# Antibody variants against a core-binding domain protein

The target was a core-binding (CB) domain-containing protein from Pseudomonadota.

Target sequence: METNTTSAPPKKRLDQVRDKIRFKHYGLSTEDTDVSWIKQFILFNAKRHPTKMGAAEVERFLTYLATERHVSSSTQNQALSAILFLYRDVLAVQWPWLDGMVELRRSSAV

Starting antibody Fv: VH: EVQLVQSGAEVKKPGESLKISCKGSGYTFTDYSIGWVRQMPGKGLEWMGMIYADFNVRYYSEKFKVQVTISADKSISTAYLQWSSLKASDTAMYYCARDIDEDSTGYEYWGQGTLVTVSS VL: DIVMTQTPLSLSVTPGQPASISCRSSQSLSLSYGWRPLHWYLQKPGQSPQLLIYEVSNRASGVPDRFSGSGSGTDFTLKISRVEAEDVGVYYCMQDVDPVATFGQGTKVEIK

The predicted pose of the binder on its target:
Amino acid sequence: METNTTSAPPKKRLDQVRDKIRFKHYGLSTEDTDVSWIKQFILFNAKRHPTKMGAAEVERFLTYLATERHVSSSTQNQALSAILFLYRDVLAVQWPWLDGMVELRRSSAV
Amino acid sequence: EVQLVQSGAEVKKPGESLKISCKGSGYTFTDYSIGWVRQMPGKGLEWMGMIYADFNVRYYSEKFKVQVTISADKSISTAYLQWSSLKASDTAMYYCARDIDEDSTGYEYWGQGTLVTVSS
Amino acid sequence: DIVMTQTPLSLSVTPGQPASISCRSSQSLSLSYGWRPLHWYLQKPGQSPQLLIYEVSNRASGVPDRFSGSGSGTDFTLKISRVEAEDVGVYYCMQDVDPVATFGQGTKVEIK
């Protein structure tokens, strides 16, 4: 965004995710997987800004994966982990509902 | 090159059904939404609703929620706008539009419009 | 639905003079980190709408730099530094903060 300045345009959300994954030195396979899940979650919610979404949106997306896409619990956990990375690491927010989502992931890993 | 090509003009009578189409090309159809916009003769733009085809996720303006059905066939990269029973007040130009990119909102690409005329 | 109100609804401009169009939303559109889903479109006579400005201030591809956008919160402005004959048409603001988008009523710009 440029408002009477010469600064570079702001990075898009997906590029911010890629940068964070690379900064933490994760592998390229992890980058593609996490970016793909985050993209799907955002598109599933009509591109609502992630700061406007919460536990209900995450739960609906995970339910959709289970009931409509028939993914395994392991795959749901991959999706959830990518979404948690978006909030905790990319957006760097510490909202109480995120702790509940971490516990959900641990329960599903059984 | 991204293109949205809409079906041709329609002349219909009240009570008839209609399904108009918007075919996208030059991009991965399931990565973007398609929105539908109505413009009544001499009037402004009205957002009707949108669809993300991959998820079959649809959102409607409250005004249009019970009047139309938005759908898509991702195998042929086509979105649809459908009425079960047309009214004379449905006479308008209808545009489809694709959002800017996967991350940004707003409509960068627009179809040429489909004129629907409903008269007795 | 968020209501978008444009002023003026009609504008008659001498070629080469500036023009300014205001758009006010019924709710704040500002989001954390500058995420602002407020866009401007031009519909020239007999044409489909075309994107001019997206996310408040970014010019779309091919849009001349005489067009600029600004604003925050509930108040947004489109400016044309020098109006040319090809700029005639109806200008619309649009928000898409939530899944449901809404347009302003439009501002008709004419050359006098």

All structures and mutation effects were computed, not measured in experiments.

## Step 1: heavy Ser104→Gly

Heavy Ser104 in CDR-H3 (numbering runs sequentially along each chain) hydrogen-bonded through its backbone to target Lys47. Replacing it with glycine was predicted to diminish binding, and serine stayed. The variant could not be placed reliably on the target. Glycine retains the backbone atoms needed for that bond, so the cost may have come from a more flexible loop.

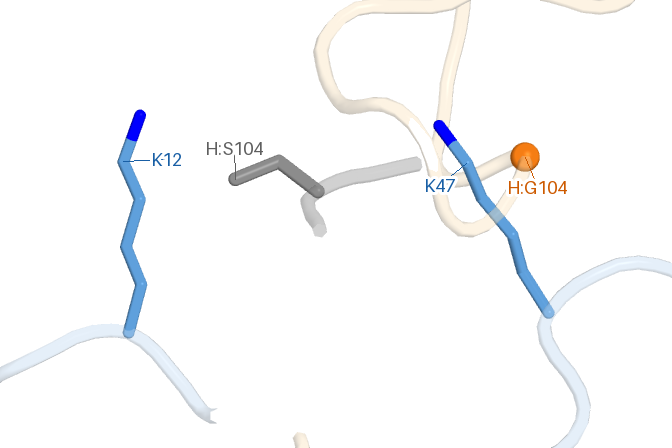
Heavy Ser104→Gly overlaid on the earlier design's pose, with the old side chain in gray, the new residue in orange, and target Lys12 and Lys47 in blue. Only one of the repeated predictions is pictured each time, with dashes for its possible hydrogen bonds; some don't hold up in repeat predictions, and the text doesn't count them.

## Step 2: light Pro99→Gln

Light Pro99 in CDR-L3 rested against target Ala46 and Arg48. Glutamine left predicted binding about the same and was not kept. It preserved both contacts and hydrogen-bonded to the backbone of target Asn45, while light Asp98 gained a salt bridge to target Arg48. The cost of ordering and desolvating these polar side chains may have offset the new bonds.

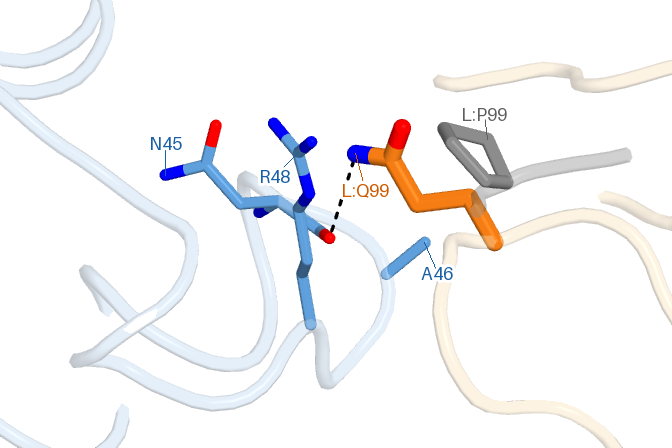
Light Pro99→Gln with target Asn45, Ala46 and Arg48.

## Step 3: light Gly34→Arg

Light Gly34 in CDR-L1 had no consistent contact with the target. Arginine here was expected to diminish binding and was dropped. No dependable model of the complex emerged. The loop may have needed glycine's backbone freedom, or a positive charge may have suited this basic surface poorly.

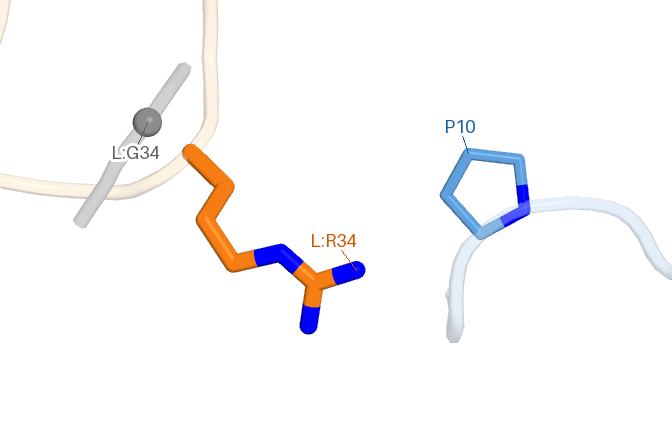
Light Gly34→Arg with target Pro10.

## Step 4: light Ser57→Ile

Light Ser57 in CDR-L2 only grazed target Glu2. Predicted binding held steady with isoleucine, so serine remained. The new side chain brushed target Ser7. Elsewhere, light Asp98 gained a salt bridge to target Arg48, and heavy Asp103 lost its hydrogen bond to the backbone of target Leu14. Such glancing contact with the target's N-terminus probably contributed little.

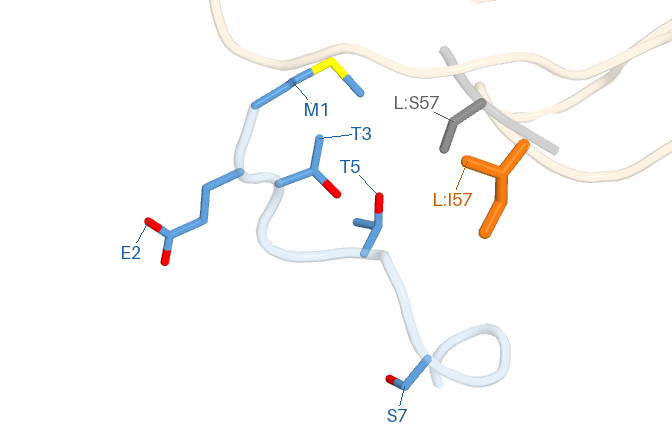
Light Ser57→Ile near the target's N-terminal residues, including Glu2 and Ser7.

## Step 5: light Val100→Pro

Light Val100 in CDR-L3 made no lasting contact with the target. Mutation to proline had no clear effect on computed binding and was not carried forward. Proline also stayed clear of the target, which probably explained the tolerance, although heavy Phe55 picked up a contact with target Arg69.

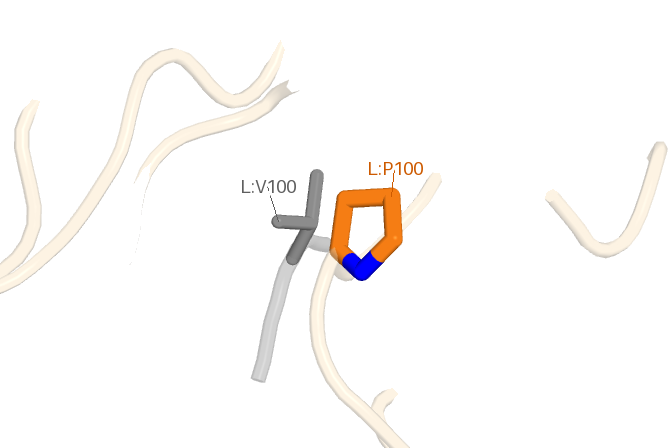
Light Val100→Pro, with no target residue near enough to show.

## Step 6: heavy Asp99→Tyr

Heavy Asp99 in CDR-H3 formed a salt bridge with target Lys47. Tyrosine was predicted to diminish binding sharply and was rejected. The bound arrangement became uncertain. A neutral ring cannot balance the lysine's charge, and its bulk may also have disturbed the CDR-H3 backbone bonds around that residue.

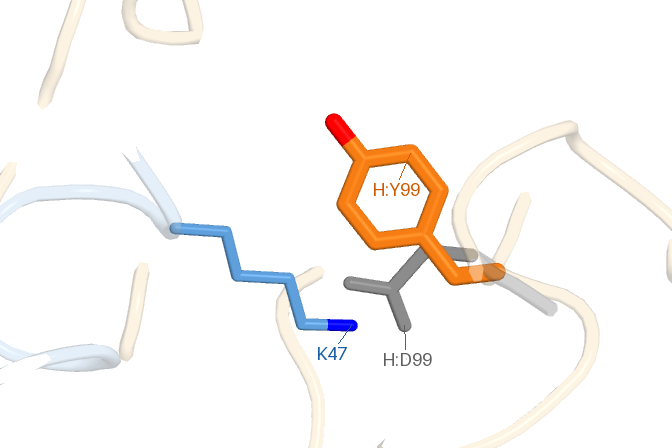
Heavy Asp99→Tyr overlaid on the earlier design's pose, with target Lys47.

## Step 7: heavy Glu102→Thr

Heavy Glu102 in CDR-H3 lay against target Lys39 in a salt bridge, and its backbone hydrogen-bonded to target Lys47. Threonine made little difference to modelled binding and was not adopted. It still touched Lys39 but lost both polar interactions. These therefore appeared dispensable, perhaps because water competed well for them.

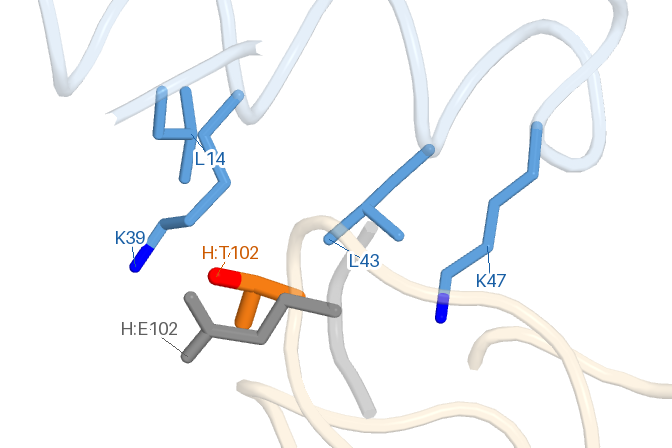
Heavy Glu102→Thr with target Leu14, Lys39, Leu43 and Lys47.

## Step 8: heavy Thr105→Tyr

Heavy Thr105 in CDR-H3 sat against target Lys47. Introducing tyrosine diminished predicted binding, so threonine was retained. The model was too uncertain to assign new contacts. One plausible cause was that the large ring crowded the space around the lysine.

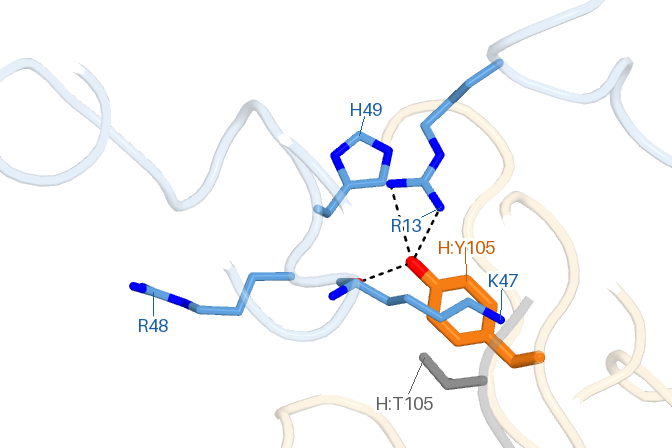
Heavy Thr105→Tyr with target Arg13, Lys47, Arg48 and His49.

## Step 9: heavy Phe55→Val

Heavy Phe55 in CDR-H2 nestled among target Gln40, Leu43, Phe44 and Tyr64. With valine, computed binding diminished, and the mutation was discarded. No well-defined binding mode was found. Valine, though hydrophobic, was probably too short to cover this largely nonpolar helical patch as the aromatic ring had.

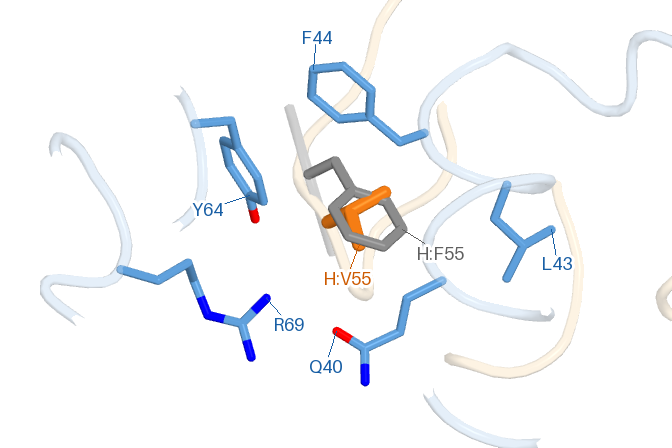
Heavy Phe55→Val with target Gln40, Leu43, Phe44, Tyr64 and Arg69.

## Step 10: light Ser32→Asn

Light Ser32 in CDR-L1 made only faint contact with target His49. Asparagine was predicted to diminish binding and was set aside. The variant had no reliable placement on the target, and serine's marginal contact did not explain the loss.

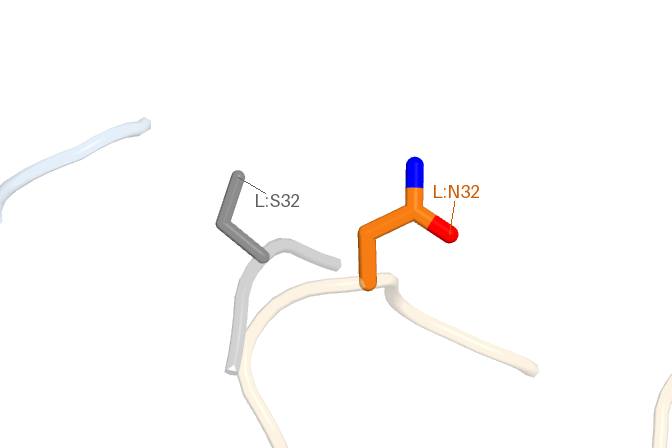
Light Ser32→Asn, with no target residue within drawing range.

## Step 11: heavy Ser33→Tyr

Heavy Ser33 in CDR-H1 did not consistently reach the target. Tyrosine was predicted to boost binding greatly, and this variant replaced the start as the best design so far.

The ring lay against target Ala46, and its hydroxyl hydrogen-bonded to the backbone of target Leu43 and Ala46. Heavy Tyr59 gained a bond to the backbone of target Phe44 and a contact with Asn45, while heavy Glu102 met target Leu14. Tyrosine apparently spanned a gap that serine could not, reaching the end of a target helix, where backbone carbonyls often lack partners.

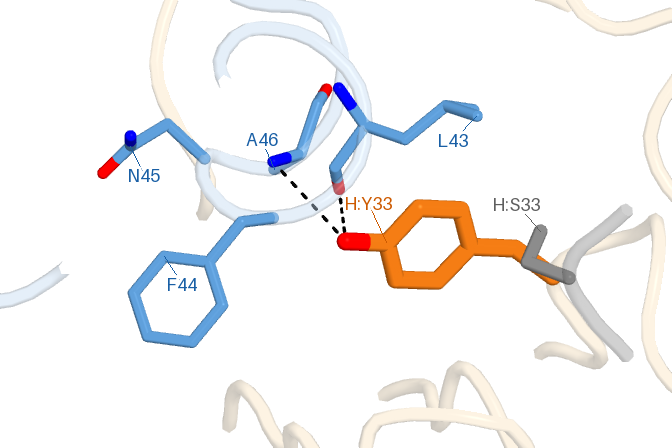
Heavy Ser33→Tyr with target Leu43, Phe44, Asn45 and Ala46.

## Step 12: light Ser32→Asp

In the best design so far, the backbone of light Ser32 hydrogen-bonded to target His49. Aspartate left predicted binding essentially unchanged and was not kept.

It had no persistent target contact, and light Leu31 also lost touch with His49. However, light Ser30 and Trp35 engaged target Lys52, and light Tyr33 met target Thr51. Heavy Asp103 lost packing against target Arg13 and a bond to its backbone. These shifts may have cancelled out. Asparagine had been tried before heavy Tyr33 was present, so its different outcome could not be attributed to charge alone.

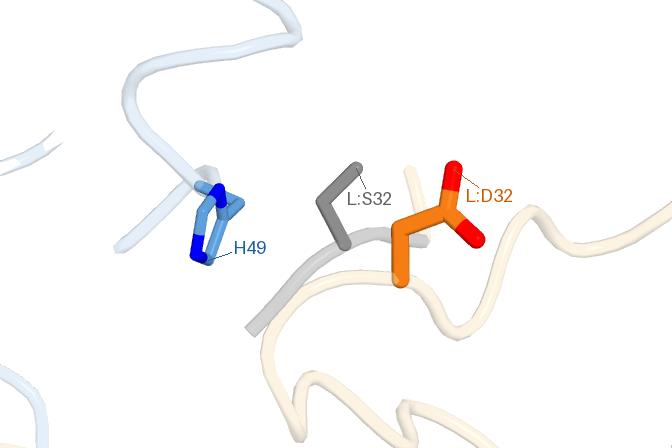
Light Ser32→Asp with target His49.

## Step 13: light Tyr33→Leu

Light Tyr33 in CDR-L1 leaned on target Leu91 and hydrogen-bonded to its backbone. A boost in binding was predicted for leucine, which was carried forward alongside heavy Tyr33.

Leucine gave up the hydrogen bond but touched both target Val90 and Leu91. Light Ser32 gained a hydrogen bond to target His49, and light Trp35 reached target Ile42, although heavy Glu102 and Asp103 lost contacts with target Leu14 and Arg13, respectively. The smaller aliphatic side chain probably fitted this hydrophobic spot better and let CDR-L1 settle closer.

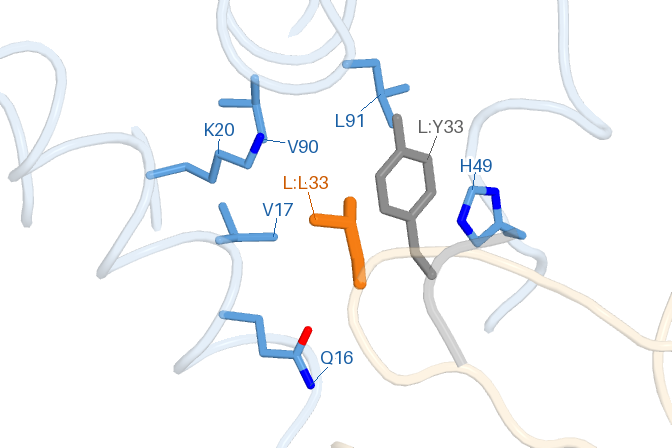
Light Tyr33→Leu with target residues including Gln16, His49, Val90 and Leu91.

## Step 14: light Asn58→Ala

Light Asn58 in CDR-L2 had no regular partner on the target. Alanine was predicted to be neutral for binding, and asparagine stayed. No contacts were gained or lost, as would be expected for a position outside the working interface.

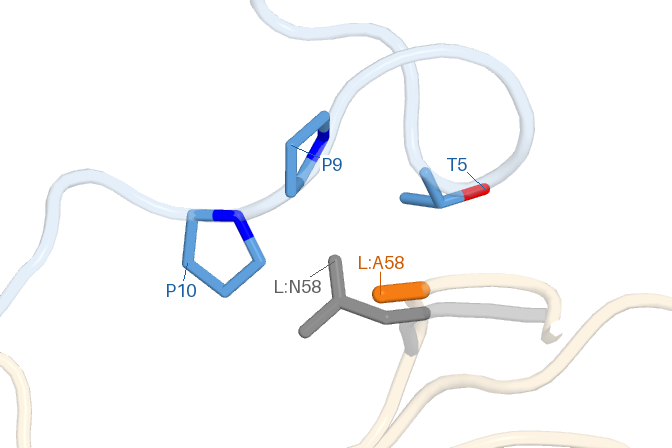
Light Asn58→Ala with target Thr5, Pro9 and Pro10.

## Step 15: heavy Asp103→Asn

Heavy Asp103 in CDR-H3 touched target Leu14 and hydrogen-bonded through its backbone to target Arg13. Computed binding was much the same with asparagine, which was not adopted. Both contacts survived. The charge probably mattered little because the starting design's salt bridge from this position to Arg13 was already absent.

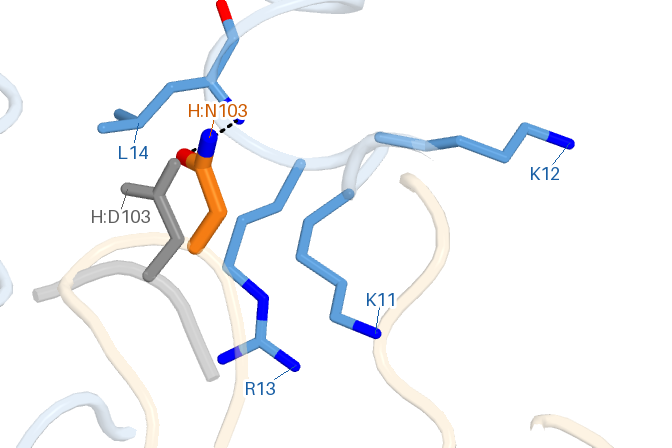
Heavy Asp103→Asn with target Lys11, Lys12, Arg13 and Leu14.

## Step 16: light Trp35→Ser

Light Trp35 in CDR-L1 contacted target Arg13, Ile42, Arg48, His49 and Pro50, and hydrogen-bonded to the backbone of Lys47. Serine diminished modelled binding and was rejected.

It reached only His49. Light Ser32 lost a hydrogen bond to that histidine, and light Glu55 lost its salt bridge to target Arg13, which paired with heavy Asp103 instead. That exchange seemingly could not replace the broad surface and hydrogen bond of the indole ring.

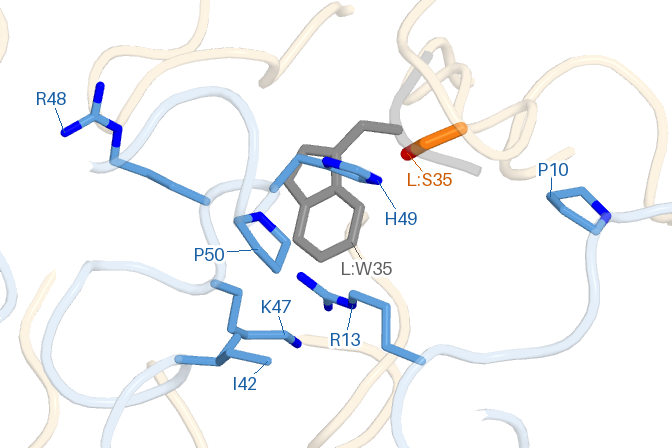
Light Trp35→Ser with target residues including Arg13, Ile42 and Lys47 through Pro50.

## Step 17: light Pro99→Gly

In the best design so far, light Pro99 in CDR-L3 rested on target Arg48. Glycine was predicted to boost binding and was kept. It only skimmed target Ala46 and Arg48, so direct contacts did not explain the gain. Since glutamine had been neutral in the starting design, glycine's small size or backbone freedom may have helped the loop adjust.

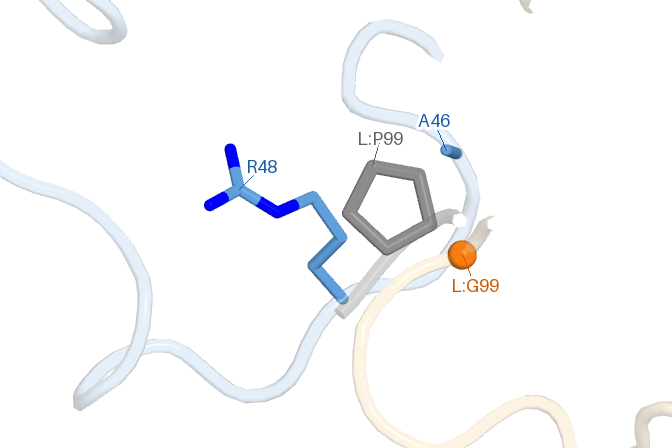
Light Pro99→Gly with target Ala46 and Arg48.

## The final design

The best design overall combined heavy Ser33→Tyr, light Tyr33→Leu and light Pro99→Gly. Together they were predicted to boost binding greatly over the start, and the interface was modelled with confidence.

Final sequence: VH: EVQLVQSGAEVKKPGESLKISCKGSGYTFTDYYIGWVRQMPGKGLEWMGMIYADFNVRYYSEKFKVQVTISADKSISTAYLQWSSLKASDTAMYYCARDIDEDSTGYEYWGQGTLVTVSS VL: DIVMTQTPLSLSVTPGQPASISCRSSQSLSLSLGWRPLHWYLQKPGQSPQLLIYEVSNRASGVPDRFSGSGSGTDFTLKISRVEAEDVGVYYCMQDVDGVATFGQGTKVEIK

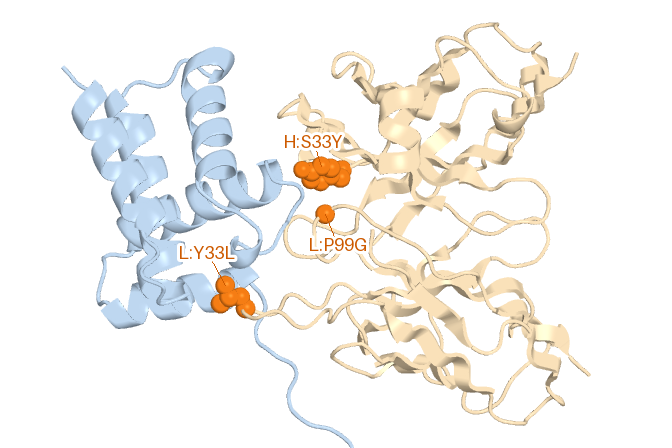
The final complex, with the target in pale blue, the antibody in pale orange and the side chains that differ from the start as orange spheres.

## What this target wants from a binder

The predictions favored a binder that surrounded the target's Asn45–His49 loop and the helix end before it. Target Lys47 was central, paired with an acidic side chain at heavy 99 and flanked by small polar residues, serine at heavy 104 and threonine at heavy 105.

Aromatic residues carried much of the remaining interface. The models favored tyrosine at heavy 33 to reach the target backbone, phenylalanine at heavy 55 to cover the patch around target Phe44, and tryptophan at light 35 to lie along the loop. They also preferred leucine at light 33, against target Val90 and Leu91, and glycine at light 99.

The predictions argued against shrinking heavy Phe55 or light Trp35, and against tyrosine at heavy 99 or 105, glycine at heavy 104, arginine at light 34 and, in the starting design, asparagine at light 32. They were largely indifferent to the mutations tried in CDR-L2 and at light 100, and to removing the charge at either heavy 102 or heavy 103.